# Mutating a nanobody against a nitrate reductase assembly chaperone

The starting design is a 123-residue nanobody (VHH) that sits against a helical surface of its target, the nitrate reductase molybdenum cofactor assembly chaperone from Chloroflexota.

Target sequence: MNQDIVGRLYASFADLLSYPAPSIFDQADDCLAQLQDLCPEAVSAFEHFLRGLRQCELEKLMELYTTTFDMQPVCYPYIGYQLFGESYKRGALMAQLNETYRAFGFLAERELPDHIAVTLRFLGLDAANREGEFCQSLLRSGLIPALEKMIQPFGAESENPYFWLLIALQRFLVQIAEKEFDHAR

Starting nanobody: EVQLVESGGGLVQPGGSLRLSCAASGFTFSVLFIIGWVRRAPGKGEELVARIDLSNDETYYADSVKGRFTISADISKNTAYLQMNSLRVEDTAVYYCARLLRRGSSDFYASIWGQGTLVTVSS

Folding the sequences together gives this model.
Amino acid sequence: MNQDIVGRLYASFADLLSYPAPSIFDQADDCLAQLQDLCPEAVSAFEHFLRGLRQCELEKLMELYTTTFDMQPVCYPYIGYQLFGESYKRGALMAQLNETYRAFGFLAERELPDHIAVTLRFLGLDAANREGEFCQSLLRSGLIPALEKMIQPFGAESENPYFWLLIALQRFLVQIAEKEFDHAR
Amino acid sequence: EVQLVESGGGLVQPGGSLRLSCAASGFTFSVLFIIGWVRRAPGKGEELVARIDLSNDETYYADSVKGRFTISADISKNTAYLQMNSLRVEDTAVYYCARLLRRGSSDFYASIWGQGTLVTVSS
């Protein structure tokens, strides 16, 4: 479990997409270091994120997170909402996510199961589980398409650091999906 | 045990119709799944005939079947369908249901295959 660099990157992105705590600055530095080796394609966008992050005190970053993702958000951070809106399909996805989380001993504490940070943290738990049929669908048909929709409201070259974090995440997820296609057949 | 089970194949005359079914066994369909029908004719490789993305109901059809075949799914029944109309001798093949995973915008590969159902179009 502890030698899983891809899993650690999933967890790192999940932390960075959670409500900011003081540890975010160290977490972002650690994430960049791992991206440089594993996913060079994401580095430029992530450095943009870091520059914006480092210009903010924690209180300002908390405000920015809230206006980006929570209150009158620029983008809603729920993959089921991005894919389906408020619909029975979102309800079905959330039920399936909860069932899957329970089967793997994972709990989405204090958050809806389709929150992007929750899904990323779940995918970071275990490399073998990521190869499973549902987790591959979650990555390829859930996260990647939902993330494309999450990015759209920002407009090109937004100054919001969270835009660049989402771009970096997108490049990471696409790279992971491309690497894994050979194992599926 | 995870399986896709096809049914509905058989012998039909040119111009006729058949409806193929593909049922999940040992798992349930997800709104995140992409289901496809692949056929293998004698002396030919595999051809993706149709696919449906259950998240948004987007469909794809091979040019050879466009306008004649319709793919659909009922998630609540864990079943996908291929309605085949105006059948031609060239449609004779073993038809496989597959769960597809997206690799790129138009790139897919099968992660679960059915056993296949034979469709024979003969006068």
């Amino acid at each position: 479990m502890n030698q899983d660099i891809v899993g650690r990157l999933y967890a790192s992105f999940a932390d960075l997409l959670s409500y900011p705590a003081p540890s975010i600055f160290d977490q972002a530095d650690d994430c960049l270091a791992q991206l440089q080796d594993l996913c060079p394609e994401a580095v430029s966008a992530f450095e943009h994120f870091l520059r914006g992050l480092r210009q903010c005190e924690l209180e300002k970053l908390m405000e920015l997170y809230t206006t980006t993702f929570d209150m009158q958000p620029v983008c809603y951070p729920y993959i089921g909402y991005q894919l389906f809106g408020e619909s029975y399909k979102r309800g079905a996805l959330m039920a399936q996510l909860n069932e899957t989380y329970r089967a793997f001993g994972f709990l989405a504490e204090r958050e809806l199961p389709d929150h992007i940070a929750v899904t990323l943290r779940f995918l970071g738990l275990d490399a073998a589980n990521r190869e499973g049929e549902f987790c591959q669908s979650l990555l390829r048909s859930g996260l990647i398409p939902a993330l494309e929709k999450m990015i759209q409201p920002f407009g090109a070259e937004s100054e919001n650091p969270y835009f660049w974090l989402l771009i970096a995440l997108q490049r990471f997820l696409v790279q992971i999906a491309e690497k894994e296609f050979d194992h599926a057949r | 045990e995870v399986q896709l089970v096809e049914s509905g194949g058989g012998l039909v005359q040119p111009g006729g119709s058949l409806r193929l079914s593909c049922a999940a066994s040992g798992f349930t369909f997800s709104v995140l799944f992409i289901i496809g029908w692949v056929r293998r004719a004698p002396g030919k490789g595999e051809e993706l005939v149709a696919r449906i993305d259950l998240s948004n109901d987007e469909t794809y059809y091979a040019d050879s079947v466009k306008g004649r075949f319709t793919i659909s799914a009922d998630i609540s029944k864990n079943t996908a369908y291929l309605q085949m109309n105006s059948l031609r001798v060239e449609d004779t093949a073993v038809y496989y249901c597959a769960r597809l995973l997206r690799r790129g915008s138009s790139d897919f590969y099968a992660s679960i295959w059915g056993q296949g159902t034979l469709v024979t179009v003969s006068s």

None of these binders has been made or assayed, so all structures and outcomes are computed. Numbering is sequential along each chain, with no antibody scheme.

In CDR1, V31 rests on target F84, K89 and L93, while L32 nestles among target L93, S137, L138 and S141. CDR2 pairs D57 with target K89, and CDR3 spans target E133, Q136, R140 and F181. Every mutation is made in the binder, on the running best.

## Round 1: L101K

L101K is expected to hurt badly. The leucine, in CDR3, lies against target Q136 and R140, whereas the lysine variant cannot be placed reliably. A positive charge beside R140 is a plausible cause. The starting design stays.

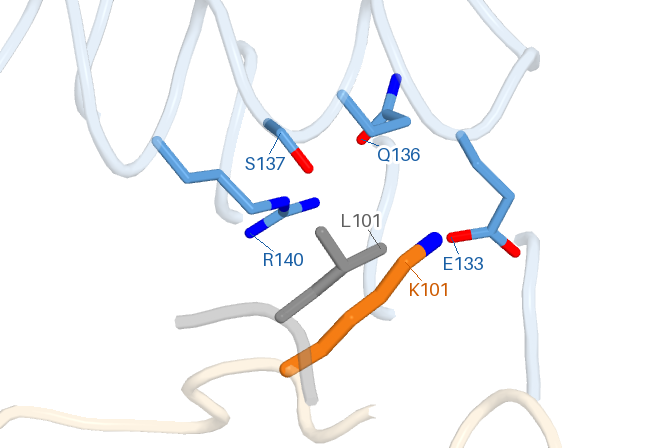
Binder L101K, old side chain gray and new orange, with target E133, Q136, S137 and R140 in blue. Each close-up shows one of several predicted models, with close polar atoms joined by dashes; some don't hold up in repeat predictions, and the text doesn't count them.

## Round 2: T28Q and I112R

With T28Q and I112R, predicted affinity increases, and both are carried forward. Binder I112 only leans on target E133, while arginine adds a salt bridge to it, though binder S111 loses its hydrogen bond there. In CDR1, T28 grazes target Q96 and glutamine finds no steady partner. The charge pair looks the likelier contributor, but the mutations are not separated.

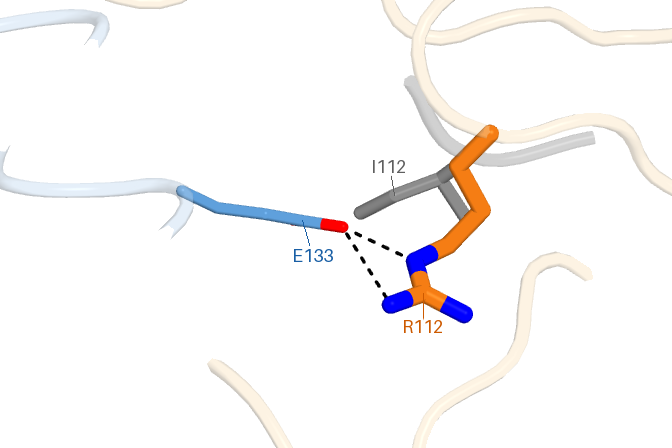
Binder I112R with target E133.

## Round 3: L101Q and R103I

L101Q with R103I is favored by the calculation and becomes the running best. Glutamine keeps the contact with target Q136, gives up R140, and hydrogen-bonds to target S137 and the E133 backbone. A neutral amide seems to suit this polar patch. Binder I103 still touches target F181 but lacks arginine's salt bridge to E178, and binder V31 slips off target L93.

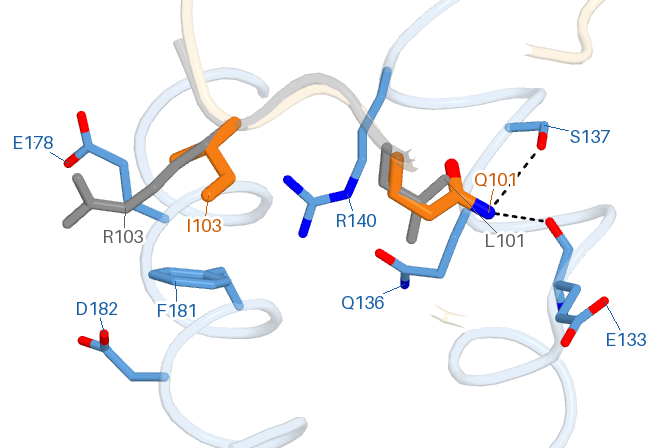
Binder L101Q and R103I with target E133, Q136, S137, R140, E178 and F181.

## Round 4: Q101T and R112I

The Q101T and R112I variant is predicted to bind far more weakly and is dropped. It removes both the amide bonded to target S137 and E133 and the salt bridge to E133. Threonine may be too short to replace glutamine, but there is no trustworthy pose to check, and either mutation could be responsible.

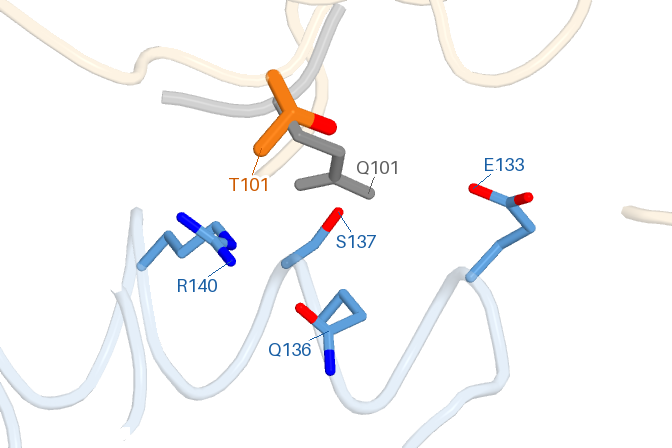
Binder Q101T with target E133, Q136, S137 and R140.

## Round 5: S55A and S111R

After S55A and S111R, the modelled interaction gets much weaker, so neither is kept. Alanine preserves serine's contacts with target F84 and K89. Binder S111 simply touches target E133, whereas arginine forms a salt bridge with it and reaches Q136 and the E131 backbone. Despite these and other gains, hydrogen bonds vanish from binder Q101 to target E133 and from binder R102 to target R140. The bulky arginine may be displacing CDR3.

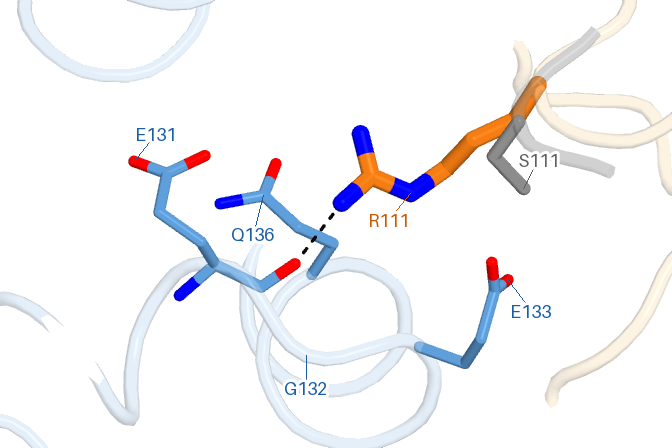
Binder S111R with target E131, G132, E133 and Q136.

## Round 6: I34L and R102Y

I34L plus R102Y is disfavored by the calculation and set aside. Binder I34 skims target S141, and leucine makes no lasting contact. Position 102 holds target R140 through its backbone with either side chain, and binder I103 even gains a similar bond. The contacts do not explain the loss.

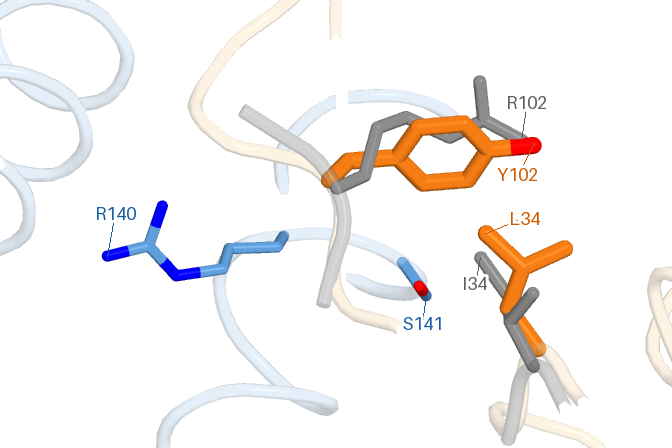
Binder R102Y and I34L with target R140 and S141.

## Round 7: R99L

R99L is predicted to bind more tightly and becomes the running best. This CDR3 arginine has a salt bridge to target E133 and hydrogen bonds to that residue's backbone and to S137, while leucine merely rests on E133. CDR1, however, gains contacts: S30 with target F134, V31 with L93, and L32 with G142. The smaller side chain probably lets CDR1 settle closer, and it may avoid the cost of stripping water from a charge.

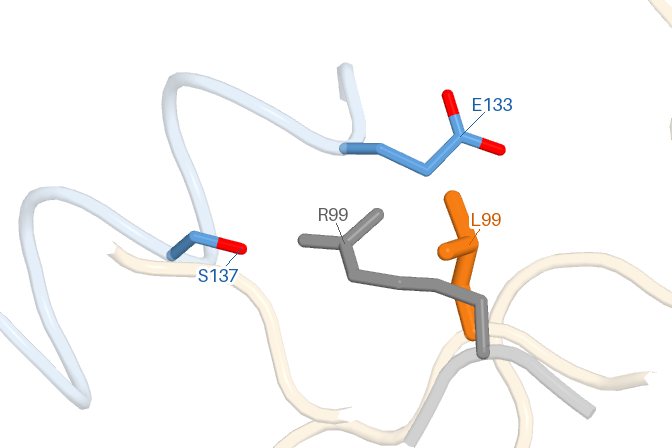
Binder R99L with target E133 and S137.

## Round 8: Y109V and R112L

Y109V and R112L leave predicted affinity about level, and the running best stands. Valine touches target F181 as tyrosine does, and leucine trades the salt bridge to target E133 for simple packing. Unless the effects cancel, neither the ring nor the charge is essential.

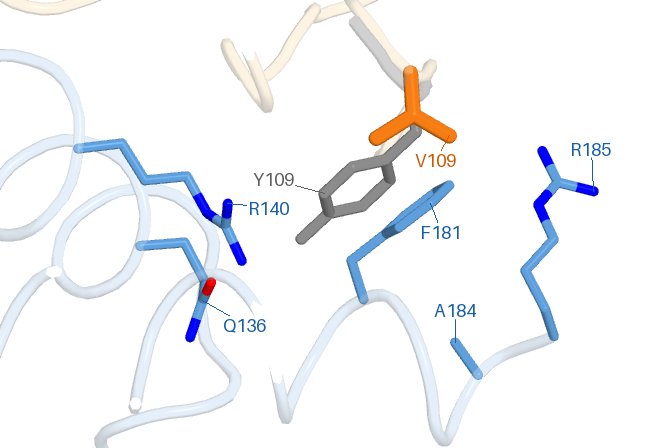
Binder Y109V with target Q136, R140, F181, A184 and R185.

## Round 9: F33H

F33H is expected to hurt and is rejected. In CDR1, phenylalanine lies across target E133, F134 and S137. Histidine only brushes E133 and S137, and binder S30 also loses target F134. The smaller, more polar ring apparently covers this surface less well.

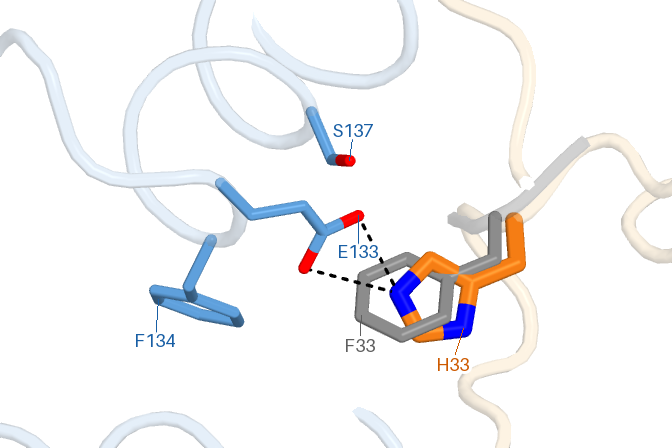
Binder F33H with target E133, F134 and S137.

## Round 10: S55G

The calculation is essentially indifferent to S55G, so serine stays. Glycine loses the contact with target F84 but keeps the backbone hydrogen bond to K89, which needs no side chain. Binder L32 exchanges target S141 and G142 for F134, and binder Q101 leaves target R140, at no clear net cost.

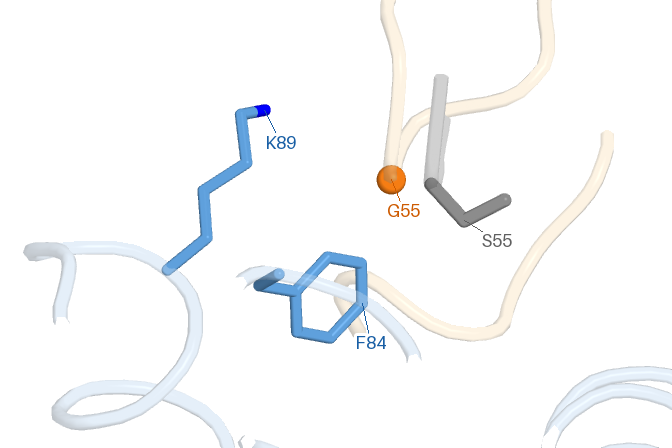
Binder S55G with target F84 and K89.

## Round 11: F29E and F33M

With F29E and F33M, predicted affinity decreases, and the pair is discarded. Binder position 29 hardly reaches target Q96 either way. Methionine loses the ring's hold on target E133, F134 and S137, while binder S30 and Q101 lose target F134 and R140, respectively. This fits a preference for phenylalanine at 33, though a charge at 29 could also unsettle the loop.

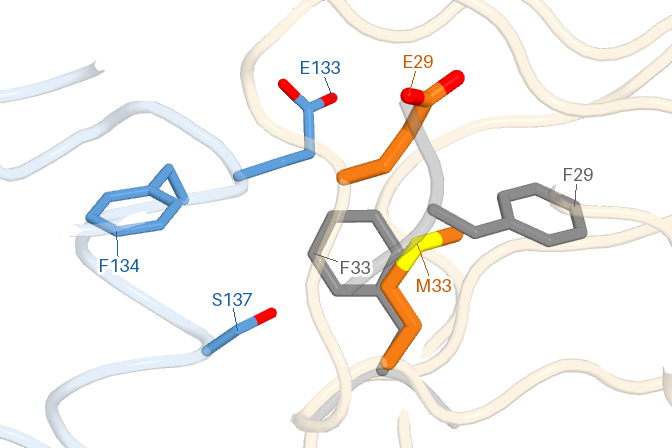
Binder F29E and F33M with target E133, F134 and S137.

## Round 12: S30H and L32S

S30H with L32S is strongly disfavored by the calculation, gives no dependable pose, and is not kept. In the running best, S30 hydrogen-bonds to target Q96, and L32 fills the space among target L93, S137, L138, S141 and G142. Serine would likely leave that partly hydrophobic pocket underfilled, although histidine may contribute too.

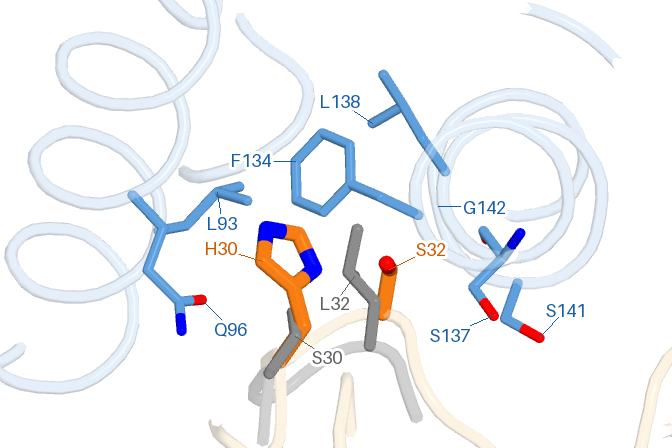
Binder L32S and S30H with target L93, Q96, F134, S137, L138, S141 and G142.

## Round 13: Q101V and S111N

Q101V and S111N make the modelled interaction far weaker, leaving the running best unchanged. Valine still touches target R140 but loses Q136 and the hydrogen bond to S137. Binder position 111 remains at the fringe of target E133. Suspicion falls on valine, which is short and branched like the threonine in round 4, though neither is tested alone.

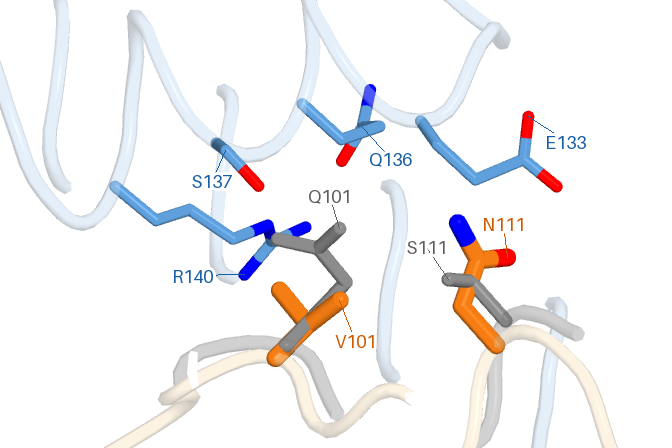
Binder Q101V and S111N with target E133, Q136, S137 and R140.

## Round 14: I103R

The reversion I103R is predicted to bind about equally well, and isoleucine is retained. Both side chains lie on target F181, arginine presumably through its hydrocarbon stem. This suggests that L101Q supplies the gain in round 3, although the background now differs.

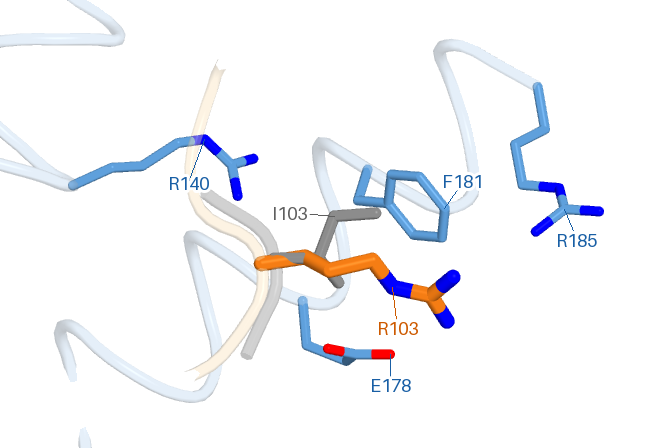
Binder I103R with target R140, E178, F181 and R185.

## Round 15: L32N

With L32N, predicted affinity decreases sharply, so leucine stays. Asparagine is similar in size, yet the variant finds no convincing binding position. This single mutation isolates position 32 and suggests that the pocket by target L93 and L138 needs a nonpolar occupant.

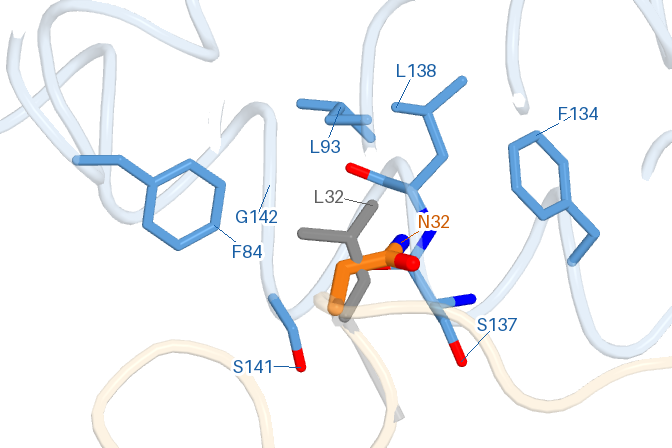
Binder L32N with target F84, L93, F134, S137, L138, S141 and G142.

## Round 16: S55D and R112K

Together, S55D and R112K are expected neither to help nor to hurt, and are not adopted. Aspartate keeps serine's contacts with target F84 and K89. Lysine touches target E133 without arginine's salt bridge, while binder Q101 gains a hydrogen bond to it. Again the bridge looks replaceable.

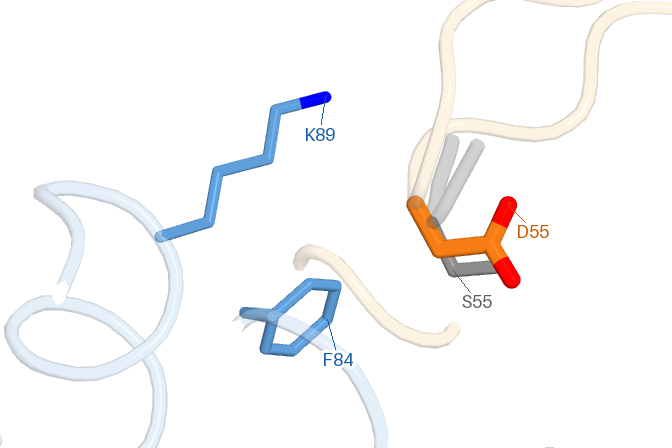
Binder S55D with target F84 and K89.

## Round 17: L32H and F33L

L32H with F33L is predicted to bind much more weakly and is dropped. With no reliable pose, the new contacts are unknown. Histidine brings polarity to leucine's place by target L93 and L138, and F33L removes the ring lying on target F134. Earlier rounds suggest that both could be costly.

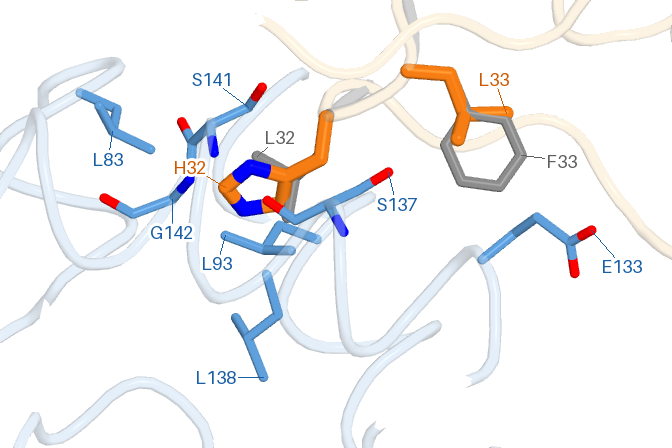
Binder L32H and F33L, laid onto the earlier design's pose, with target L83, L93, E133, S137, L138, S141 and G142.

## Round 18: S30L

S30L leaves the modelled interaction about as strong as before, and serine is kept. Leucine retains target F134 and rests against Q96 instead of hydrogen-bonding to it. The backbones of binder F29 and V31 bond to Q96 in its place, perhaps compensating, while binder V31 and Q101 lose target K89 and R140, respectively.

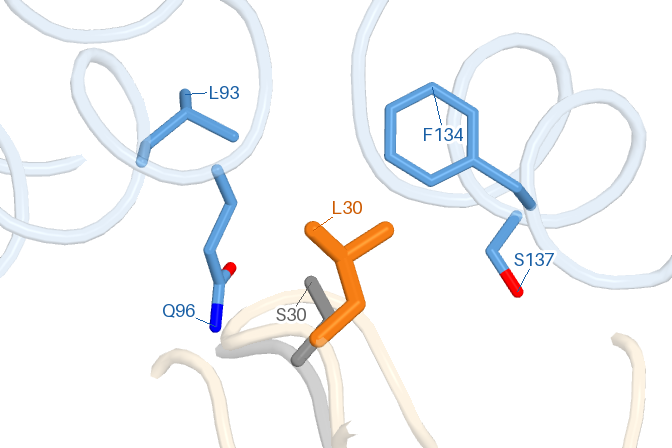
Binder S30L with target L93, Q96, F134 and S137.

## The final design and what the target wants

The overall best is the round 7 design, carrying T28Q, R99L, L101Q, R103I and I112R. It is predicted to bind far more tightly than the start.

Final nanobody: EVQLVESGGGLVQPGGSLRLSCAASGFQFSVLFIIGWVRRAPGKGEELVARIDLSNDETYYADSVKGRFTISADISKNTAYLQMNSLRVEDTAVYYCALLQRIGSSDFYASRWGQGTLVTVSS

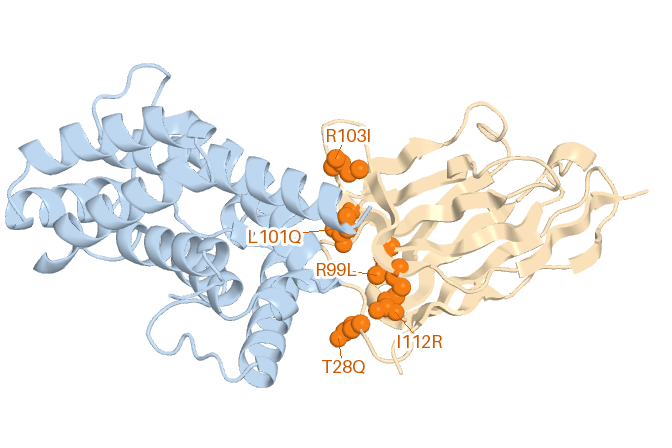
The final complex, target pale blue and binder pale orange, with side chains that differ from the start as orange spheres.

The predictions favor a hydrophobic CDR1 anchor, with L32 in the pocket by target L93 and L138 and F33 across target E133, F134 and S137. In CDR3, they favor leucine over arginine at 99, and a glutamine at 101 that can hydrogen-bond to target S137.

Binder positions 30, 55, 103, 109 and 112 appear more tolerant, each accepting at least one alternative with little computed change. Binder V31 and D57 engage target K89 but are never varied, so their importance is untested.

The calculation argues against polar residues at binder position 32, replacing F33, and lysine at 101. Less certainly, since the evidence comes from paired mutations, it also disfavors short branched residues at 101 and arginine at 111. Overall, it rewards a close fit more consistently than an extra salt bridge to target E133.